Interviewer: Which surface of the target, a Nudix hydrolase domain-containing protein from Planosporangium, does this three-helix, 75-residue minibinder cover?

The target: MSSAALRLASVLLVNQDGAILLQLREPDARMDPDRWGLPGGHVEPGEDPAVAAQRELREETGLRARGDLSLFLHENFPSRLTPGMRIDWHVYCGATLARQEDVVLGEGAALRFFAPAEALELPLASGVDRVVPTFLISEEYRALTAA

The starting binder: MDRRAFVIVYRLFDNSDELDEEFSELRRKSRGSDNSRFAQFVEELARIAERAEKQGKSEREMVELFIELIEEFRQ

The two are predicted to dock like this:
């Protein structure tokens, strides 16, 4: 009946050149140290995941999406760090007019925009190594880059 | 699965208008409520790419395998 779940919200943010924003995890991170992930974090109690995604994006990167974020993928899977805990992961996507020099590093070791081919060559965090390539060939990515 | 497999998938779609066009309908139709079915299909393409790379298949051969799978999935 009940299960404990950590609710997470992350953002696939695309700039005007079609590059995606990735965040290098710290060398002492508990999961996936020195790998590139997505900006994001916990959804607070009572908070809508879409709202959490915008808040975390702003807090960690200093950036805002142009317009609303759209849900791209929602997955639920067991936590590898906490037995009996599940991860309820919401991944949103959106566009920004921001450039690399507008980024303010609020969390992680680095924040950078990467062109698609470059992003796919990076050591991507678990889960992100499937989500990013999937997004890059999706209708959502095409729509965000067609403007 | 080796992350290189997803790189191969992306490159094939980026470099082949034929493949991209064949995929467009499936891409749109697989958008369920949260793209779960789409994500599962892309993972299957990656598995095919990984196997084909290990077998030494050419880029052209991989495109043909992808088109076959896309056509099967439509049915």
């Amino acid at each position: 009946m009940s299960s404990a779940a950590l609710r997470l919200a992350s953002v696939l943010l695309v700039n005007q050149d079609g590059a995606i924003l990735l965040q290098l995890r710290e060398p002492d991170a508990r999961m996936d140290p020195d790998r590139w992930g997505l900006p994001g974090g916990h959804v607070e109690p009572g908070e809508d995941p879409a709202v959490a995604a915008q808040r975390e994006l702003r807090e960690e990167t200093g950036l805002r999406a142009r317009g609303d974020l759209s849900l791209f993928l929602h997955e639920n899977f067991p936590s590898r760090l906490t037995p009996g805990m599940r991860i309820d992961w919401h991944v949103y996507c959106g566009a920004t007019l921001a450039r690399q020099e507008d980024v303010v590093l609020g969390e992680g070791a680095a924040l950078r925009f990467f062109a698609p081919a470059e992003a796919l060559e990076l050591p991507l965090a678990s889960g992100v190594d499937r989500v990013v390539p999937t997004f890059l060939i999706s209708e959502e990515y095409r729509a965000l880059t067609a403007a | 699965m080796d992350r290189r497999a997803f790189v191969i998938v992306y490159r094939l779609f980026d470099n082949s208008d034929e493949l991209d066009e064949e995929f467009s309908e499936l891409r749109r139709k697989s958008r369920g409520s949260d793209n779960s079915r789409f994500a599962q299909f892309v993972e299957e393409l990656a598995r095919i790419a990984e196997r084909a790379e290990k077998q030494g298949k050419s880029e052209r051969e991989m495109v043909e395998l992808f088109i076959e799978l896309i056509e099967e999935f439509r049915q």

Designer: It covers two helices near the C-terminus and a neighbouring strand. Greasy side chains such as Leu120 and Ile137 lie there among charged ones such as Glu121, Glu139 and Arg142. All structures and binding effects here are computed, not measured. Residues we number above 70 are the target's, and the rest are the binder's unless we say otherwise.

Interviewer: The first trial combines F6Y, R27H and A39F. Phe6 rests on Arg130 and Pro133, Arg27 forms a salt bridge with Glu139 but sits near the like-charged Arg142, and Ala39 grazes Leu73, Arg130 and Thr134. What happens to affinity?

Designer: Predicted affinity rises, making this the current lead. The binder shifts: Tyr6 meets Leu120 and Pro133, His27 makes only glancing contacts, and Phe39 nestles against Leu73, Arg130, Val131 and Thr134. Its ring plausibly fills space alanine leaves empty, though the three substitutions share the credit.

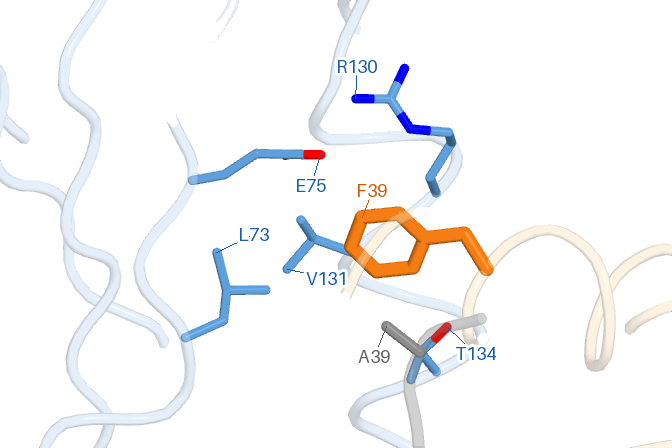
A39F beside target Leu73, Arg130, Val131 and Thr134, with the old side chain gray, the new one orange and target residues blue. Only one of the repeated predictions is pictured each time, with dashes for its possible hydrogen bonds; some don't hold up in repeat predictions, and the text doesn't count them.

Interviewer: Next come Y10F, F23V and N35H. Tyr10 lies on Pro116, Leu120 and Leu136, Phe23 on Ile137, and Asn35 hydrogen-bonds to the His74 backbone. Gain or loss?

Designer: A predicted loss. Phe10 keeps the same partners, but Val23 hardly reaches Ile137, and His35 trades the hydrogen bond for contact with Leu73. Either of those two could be responsible.

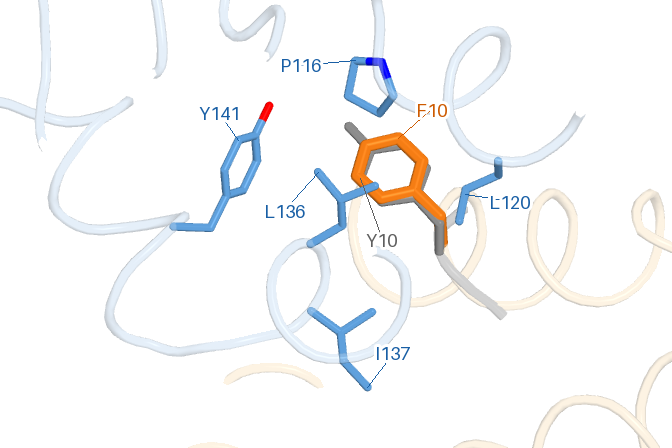
Y10F with target Pro116, Leu120 and Leu136.

Interviewer: Arg3, in helix 1, leans on Glu121. With R3K alone, is the complex more or less stable?

Designer: Less stable, as modelled. Lys3 keeps that contact and adds a hydrogen bond to the Leu122 backbone, so the contacts don't explain the drop.

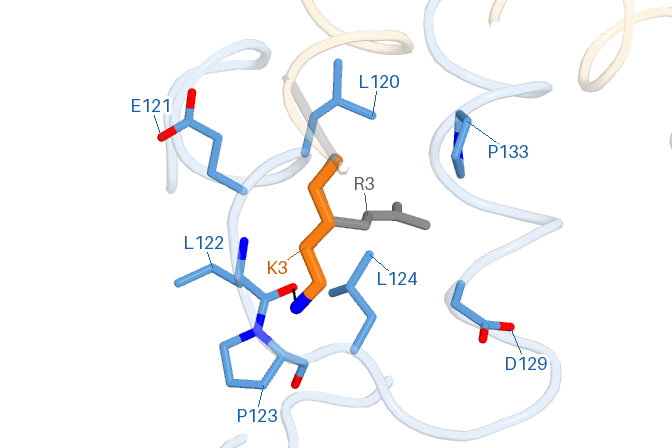
R3K with target Leu120, Glu121 and Leu122.

Interviewer: Characterise Y10E, F13V and R28K. Tyr10 covers its hydrophobic patch, Phe13 touches Ile137, and Arg28 pairs with Glu139.

Designer: Predicted binding is severely impaired, with no reliable placement of the binder. Putting a carboxylate against leucines is probably costly, and valine offers Ile137 less surface.

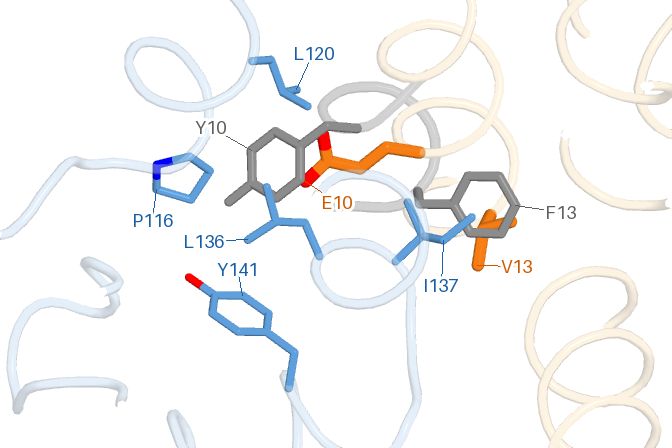
Y10E and F13V with target Pro116, Leu120, Leu136 and Ile137.

Interviewer: Do Y10L, R28D and F39M tighten or loosen the complex? They replace the ring on Leu120, a salt-bridge partner of Glu139 and the ring on Val131.

Designer: They loosen the modelled complex greatly. Met39 keeps all the neighbours of Phe39, but Leu10 leaves its patch for Ile137, and Asp28 loses the bridge, offering acid to acid. Those two seem the likelier causes.

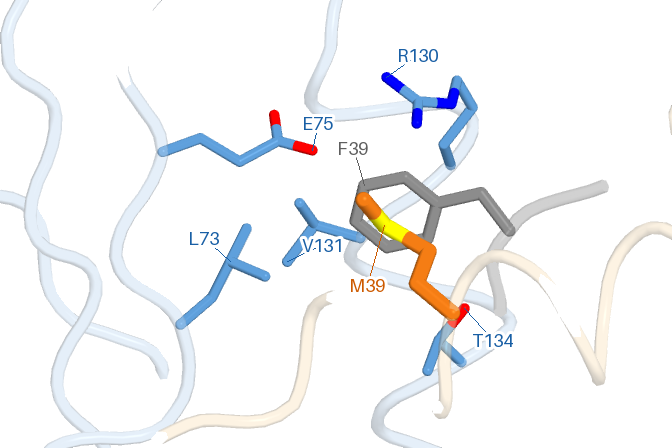
F39M with target Leu73, Arg130, Val131 and Thr134.

Interviewer: What do Y10F, F13V and H27F do to affinity? Tyr10 and Phe13 sit on the leucines and Ile137, while His27 skims Phe72, Ser138 and Glu140.

Designer: They sharply reduce predicted affinity, and no dependable pose emerges. F13V has now featured in two such collapses, which suggests that position needs bulk without proving it.

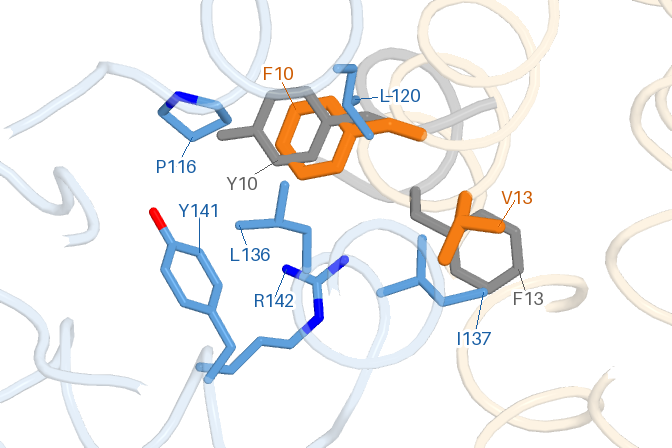
Y10F and F13V with target Pro116, Leu120, Leu136 and Ile137.

Interviewer: Now Y10F joins D20E and V42Y. Besides the Tyr10 patch, this involves the salt bridge from Asp20 to Arg142, and Val42 against Pro133, Thr134 and Ile137. Gain or loss?

Designer: Seemingly a heavy loss, with the predicted arrangement left uncertain. Tyrosine may be too large for the space Val42 occupies in helix 3, though it isn't tested alone.

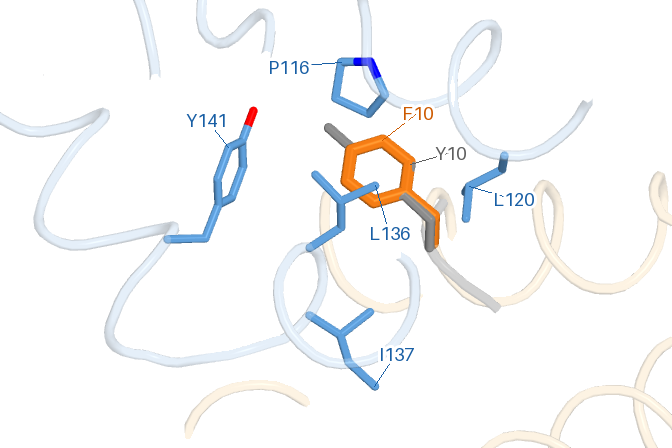
Y10F against target Pro116, Leu120 and Leu136.

Interviewer: Tyr6 and Tyr10 both touch Leu120, and Val42 shares Pro133 with Tyr6. How stable is the complex with Y6V, Y10L and V42M?

Designer: Far less stable in the prediction, which finds no convincing fit. Removing two rings together probably strips much of the cover from the hydrophobic surface.

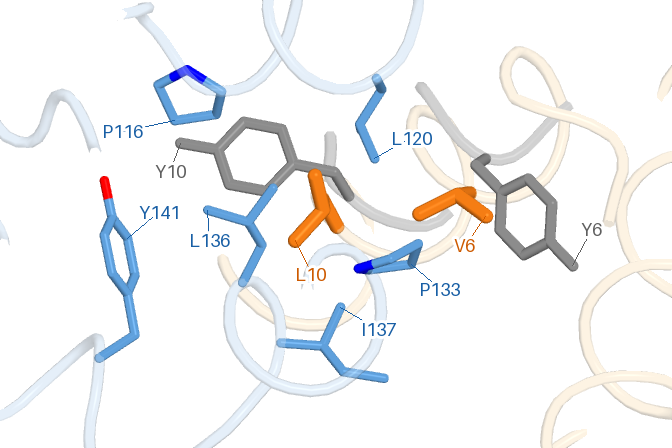
Y10L and Y6V with target Leu120, Pro133 and Leu136.

Interviewer: Characterise F13Y, S24G and V42T. Phe13 and Val42 both contact Ile137, and Ser24 touches Glu139 and hydrogen-bonds to Arg142.

Designer: Binding is predicted to be impaired. Tyr13 adds contact with Arg142, but Gly24 loses the hydrogen bond, and Thr42 gives up Ile137 while bonding to Thr134. Glycine also tends to destabilise helices, so the losses may outweigh the additions.

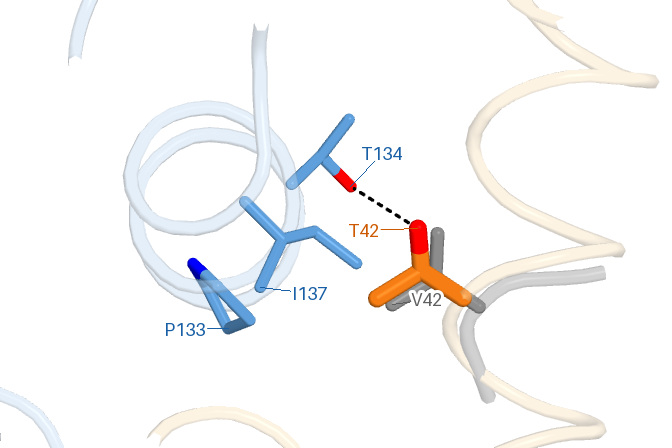
V42T with target Pro133, Thr134 and Ile137.

Interviewer: Asp20, in helix 2, lies against Arg142 and forms that salt bridge. Does D20A tighten or loosen things?

Designer: It tightens the modelled complex greatly and becomes the current lead. Ala20 still touches Arg142, and its backbone hydrogen-bonds to it. Alanine favours helices and may permit a closer approach, while the charge pair may never have repaid the cost of shedding water.

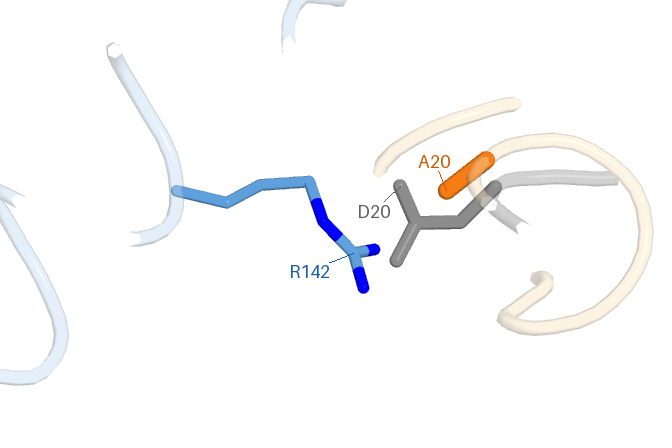
D20A beside target Arg142.

Interviewer: In this lead, Arg3 hydrogen-bonds to the Leu120 backbone, Tyr10 holds its usual patch, and Phe38 has no consistent partner. What do R3K, Y10F and F38V do to affinity?

Designer: They raise predicted affinity, and all three enter the current lead. Lys3 touches Glu121 and bonds to the Leu122 backbone, Phe10 keeps the patch, Val38 brushes Thr134, and Phe23 gains Ser138. R3K alone fared worse earlier, so either context matters or its companions supply the benefit.

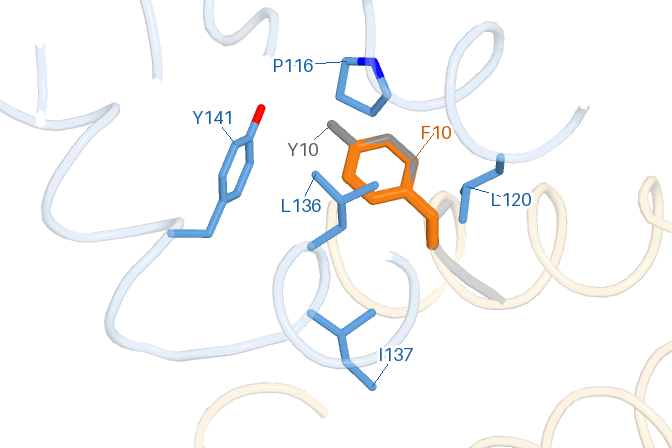
Y10F among target Pro116, Leu120 and Leu136.

Interviewer: Glu50, in helix 3, has no lasting contact with the target. Is E50Y a gain or a loss?

Designer: A wash in the prediction, so it isn't kept. Tyr50 finds no partner either, probably being too far away, and small contact changes elsewhere seem to cancel.

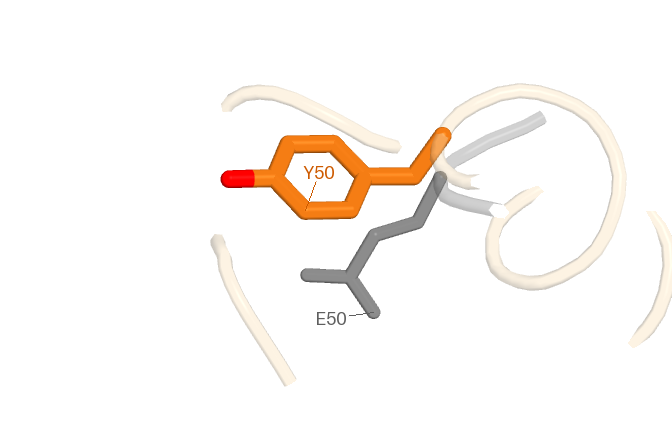
E50Y, with no target residue near enough to draw.

Interviewer: Arg4 grazes Glu121, Val7 sits against Ala117, Leu120 and Glu121, and Ser24 bonds to Arg142. With R4M, V7I and S24T, is the complex more or less stable?

Designer: Much less stable, as computed, with no trustworthy pose. Losing a positive charge near Glu121 could matter, as could crowding from either added methyl group.

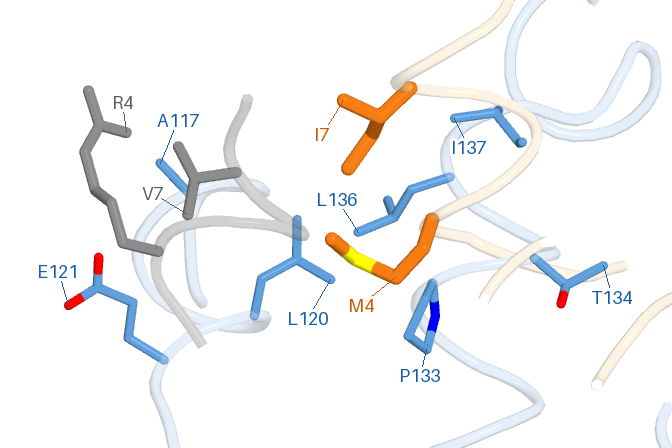
V7I and R4M laid onto the earlier design's pose, with target Ala117, Leu120 and Glu121.

Interviewer: Characterise R4Y alone, given that Arg4 only just reaches Glu121.

Designer: Predicted binding is badly impaired, and the binder has no clear placement. So light a contact hardly explains that. Perhaps the charge attracts Glu121 from a distance, which would also fit the result with methionine.

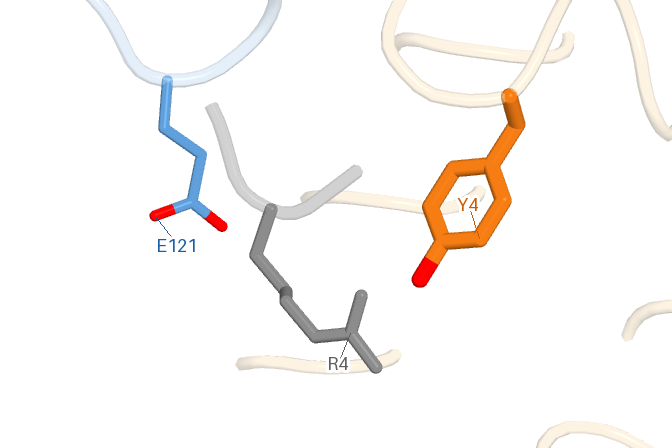
R4Y laid onto the earlier design's pose, with target Glu121.

Interviewer: Val7 and Phe10 flank Leu120, and Phe39 covers Leu73 and Val131. Do V7I, F10M and F39N tighten or loosen the complex?

Designer: They loosen it greatly in the model, leaving the pose unresolved. Two rings disappear, and polar asparagine probably suits those greasy neighbours poorly.

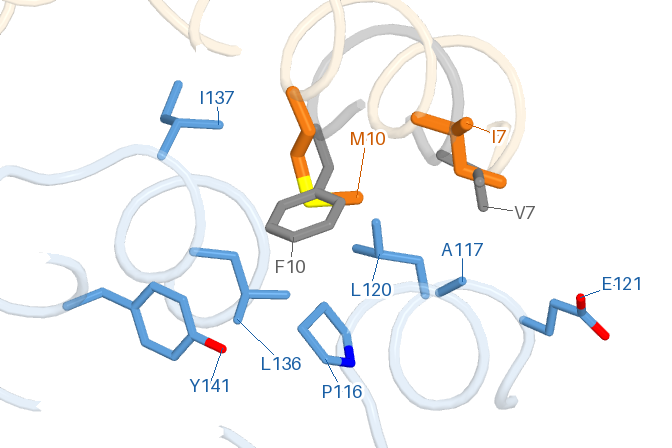
F10M and V7I with target Pro116, Ala117, Leu120 and Leu136.

Interviewer: What about affinity with R31K, N35L and F39L? Arg31, in a loop, bridges both Glu139 and Glu140, Asn35 bonds to the His74 backbone, and Phe39 sits as before.

Designer: Predicted affinity falls. Lys31 retains only Glu140, Leu35 touches Leu73 but cannot make the side-chain hydrogen bond, and Leu39 misses Val131. Binder Lys3 also comes near the target's like-charged Arg35. Several small losses probably add up.

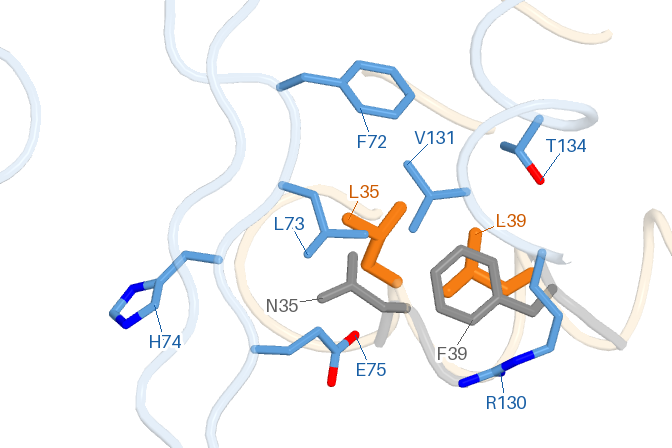
F39L and N35L with target Leu73, His74 and Val131.

Interviewer: Take Y6F, V7I and A20Y. Tyr6 touches Leu120 and Pro133, Val7 lies by Ala117, Leu120 and Glu121, and Ala20 meets Arg142. Gain or loss?

Designer: A predicted loss. Phe6 and Ile7 keep the same partners. Tyr20 touches Glu139 and Arg142 but lacks the backbone hydrogen bond, which fits the idea that a small residue works best there.

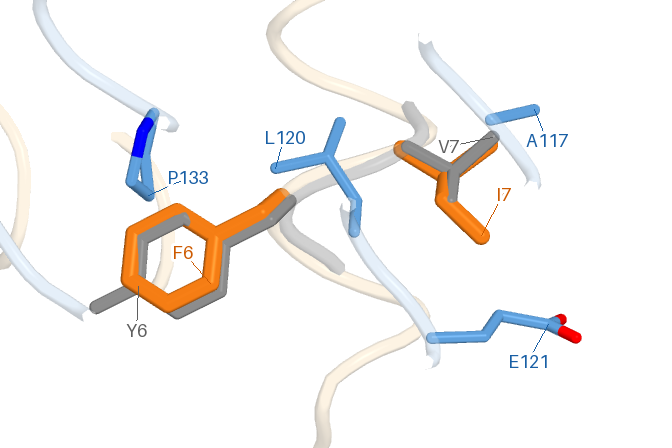
V7I and Y6F with target Ala117, Leu120, Glu121 and Pro133.

Interviewer: How stable is the complex with V7W, F10Y and F13Y, where Val7 and Phe10 share Leu120 and Phe13 rests on Ile137?

Designer: Far less stable by prediction, with no credible docking. Tyrosine at either 10 or 13 has allowed a pose before, so bulky tryptophan at 7 is the main suspect.

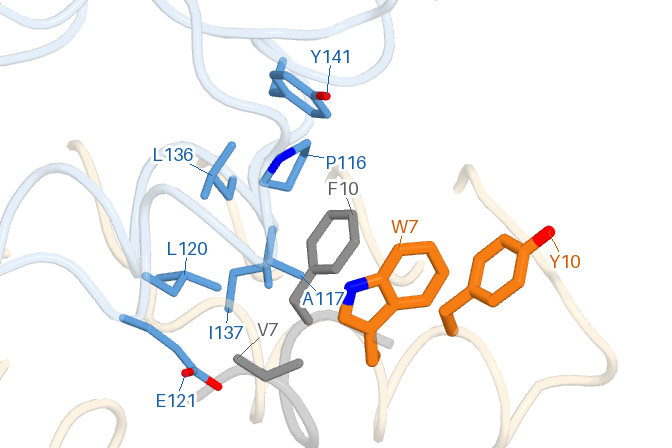
F10Y and V7W laid onto the earlier design's pose, with target Ala117, Leu120 and Leu136.

Interviewer: Which design comes out best overall?

Designer: The one carrying R3K, F6Y, Y10F, D20A, R27H, F38V and A39F. It is predicted to bind far better than the start, with a confidently modelled interface.

Its sequence: MDKRAYVIVFRLFDNSDELAEEFSELHRKSRGSDNSRVFQFVEELARIAERAEKQGKSEREMVELFIELIEEFRQ

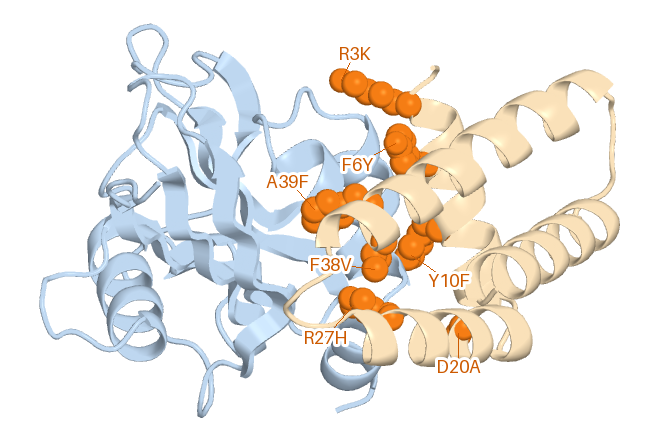
The whole final complex, target pale blue and binder pale orange, with side chains that differ from the start as orange spheres.

Interviewer: So what does this target want from a binder?

Designer: The predictions favour aromatic rings across its hydrophobic surface: position 6 on Leu120 and Pro133, 10 on Pro116, Leu120 and Leu136, 13 and 23 on Ile137, and 39 on Leu73 and Val131. Compact valines suit 7 and 42. Around the rim, they favour alanine at 20 and serine at 24 beside Arg142, arginines at 28 and 31 facing Glu139 and Glu140, asparagine at 35 for the His74 backbone, and arginine at 4 near Glu121.

They disfavour shrinking those rings, enlarging those valines, placing acids at 10 or 28, and replacing Arg4. Most of this is inferred from grouped substitutions. The clearest single lessons from the predictions are to keep Arg4 and to prefer alanine over aspartate at 20, even at the cost of a salt bridge.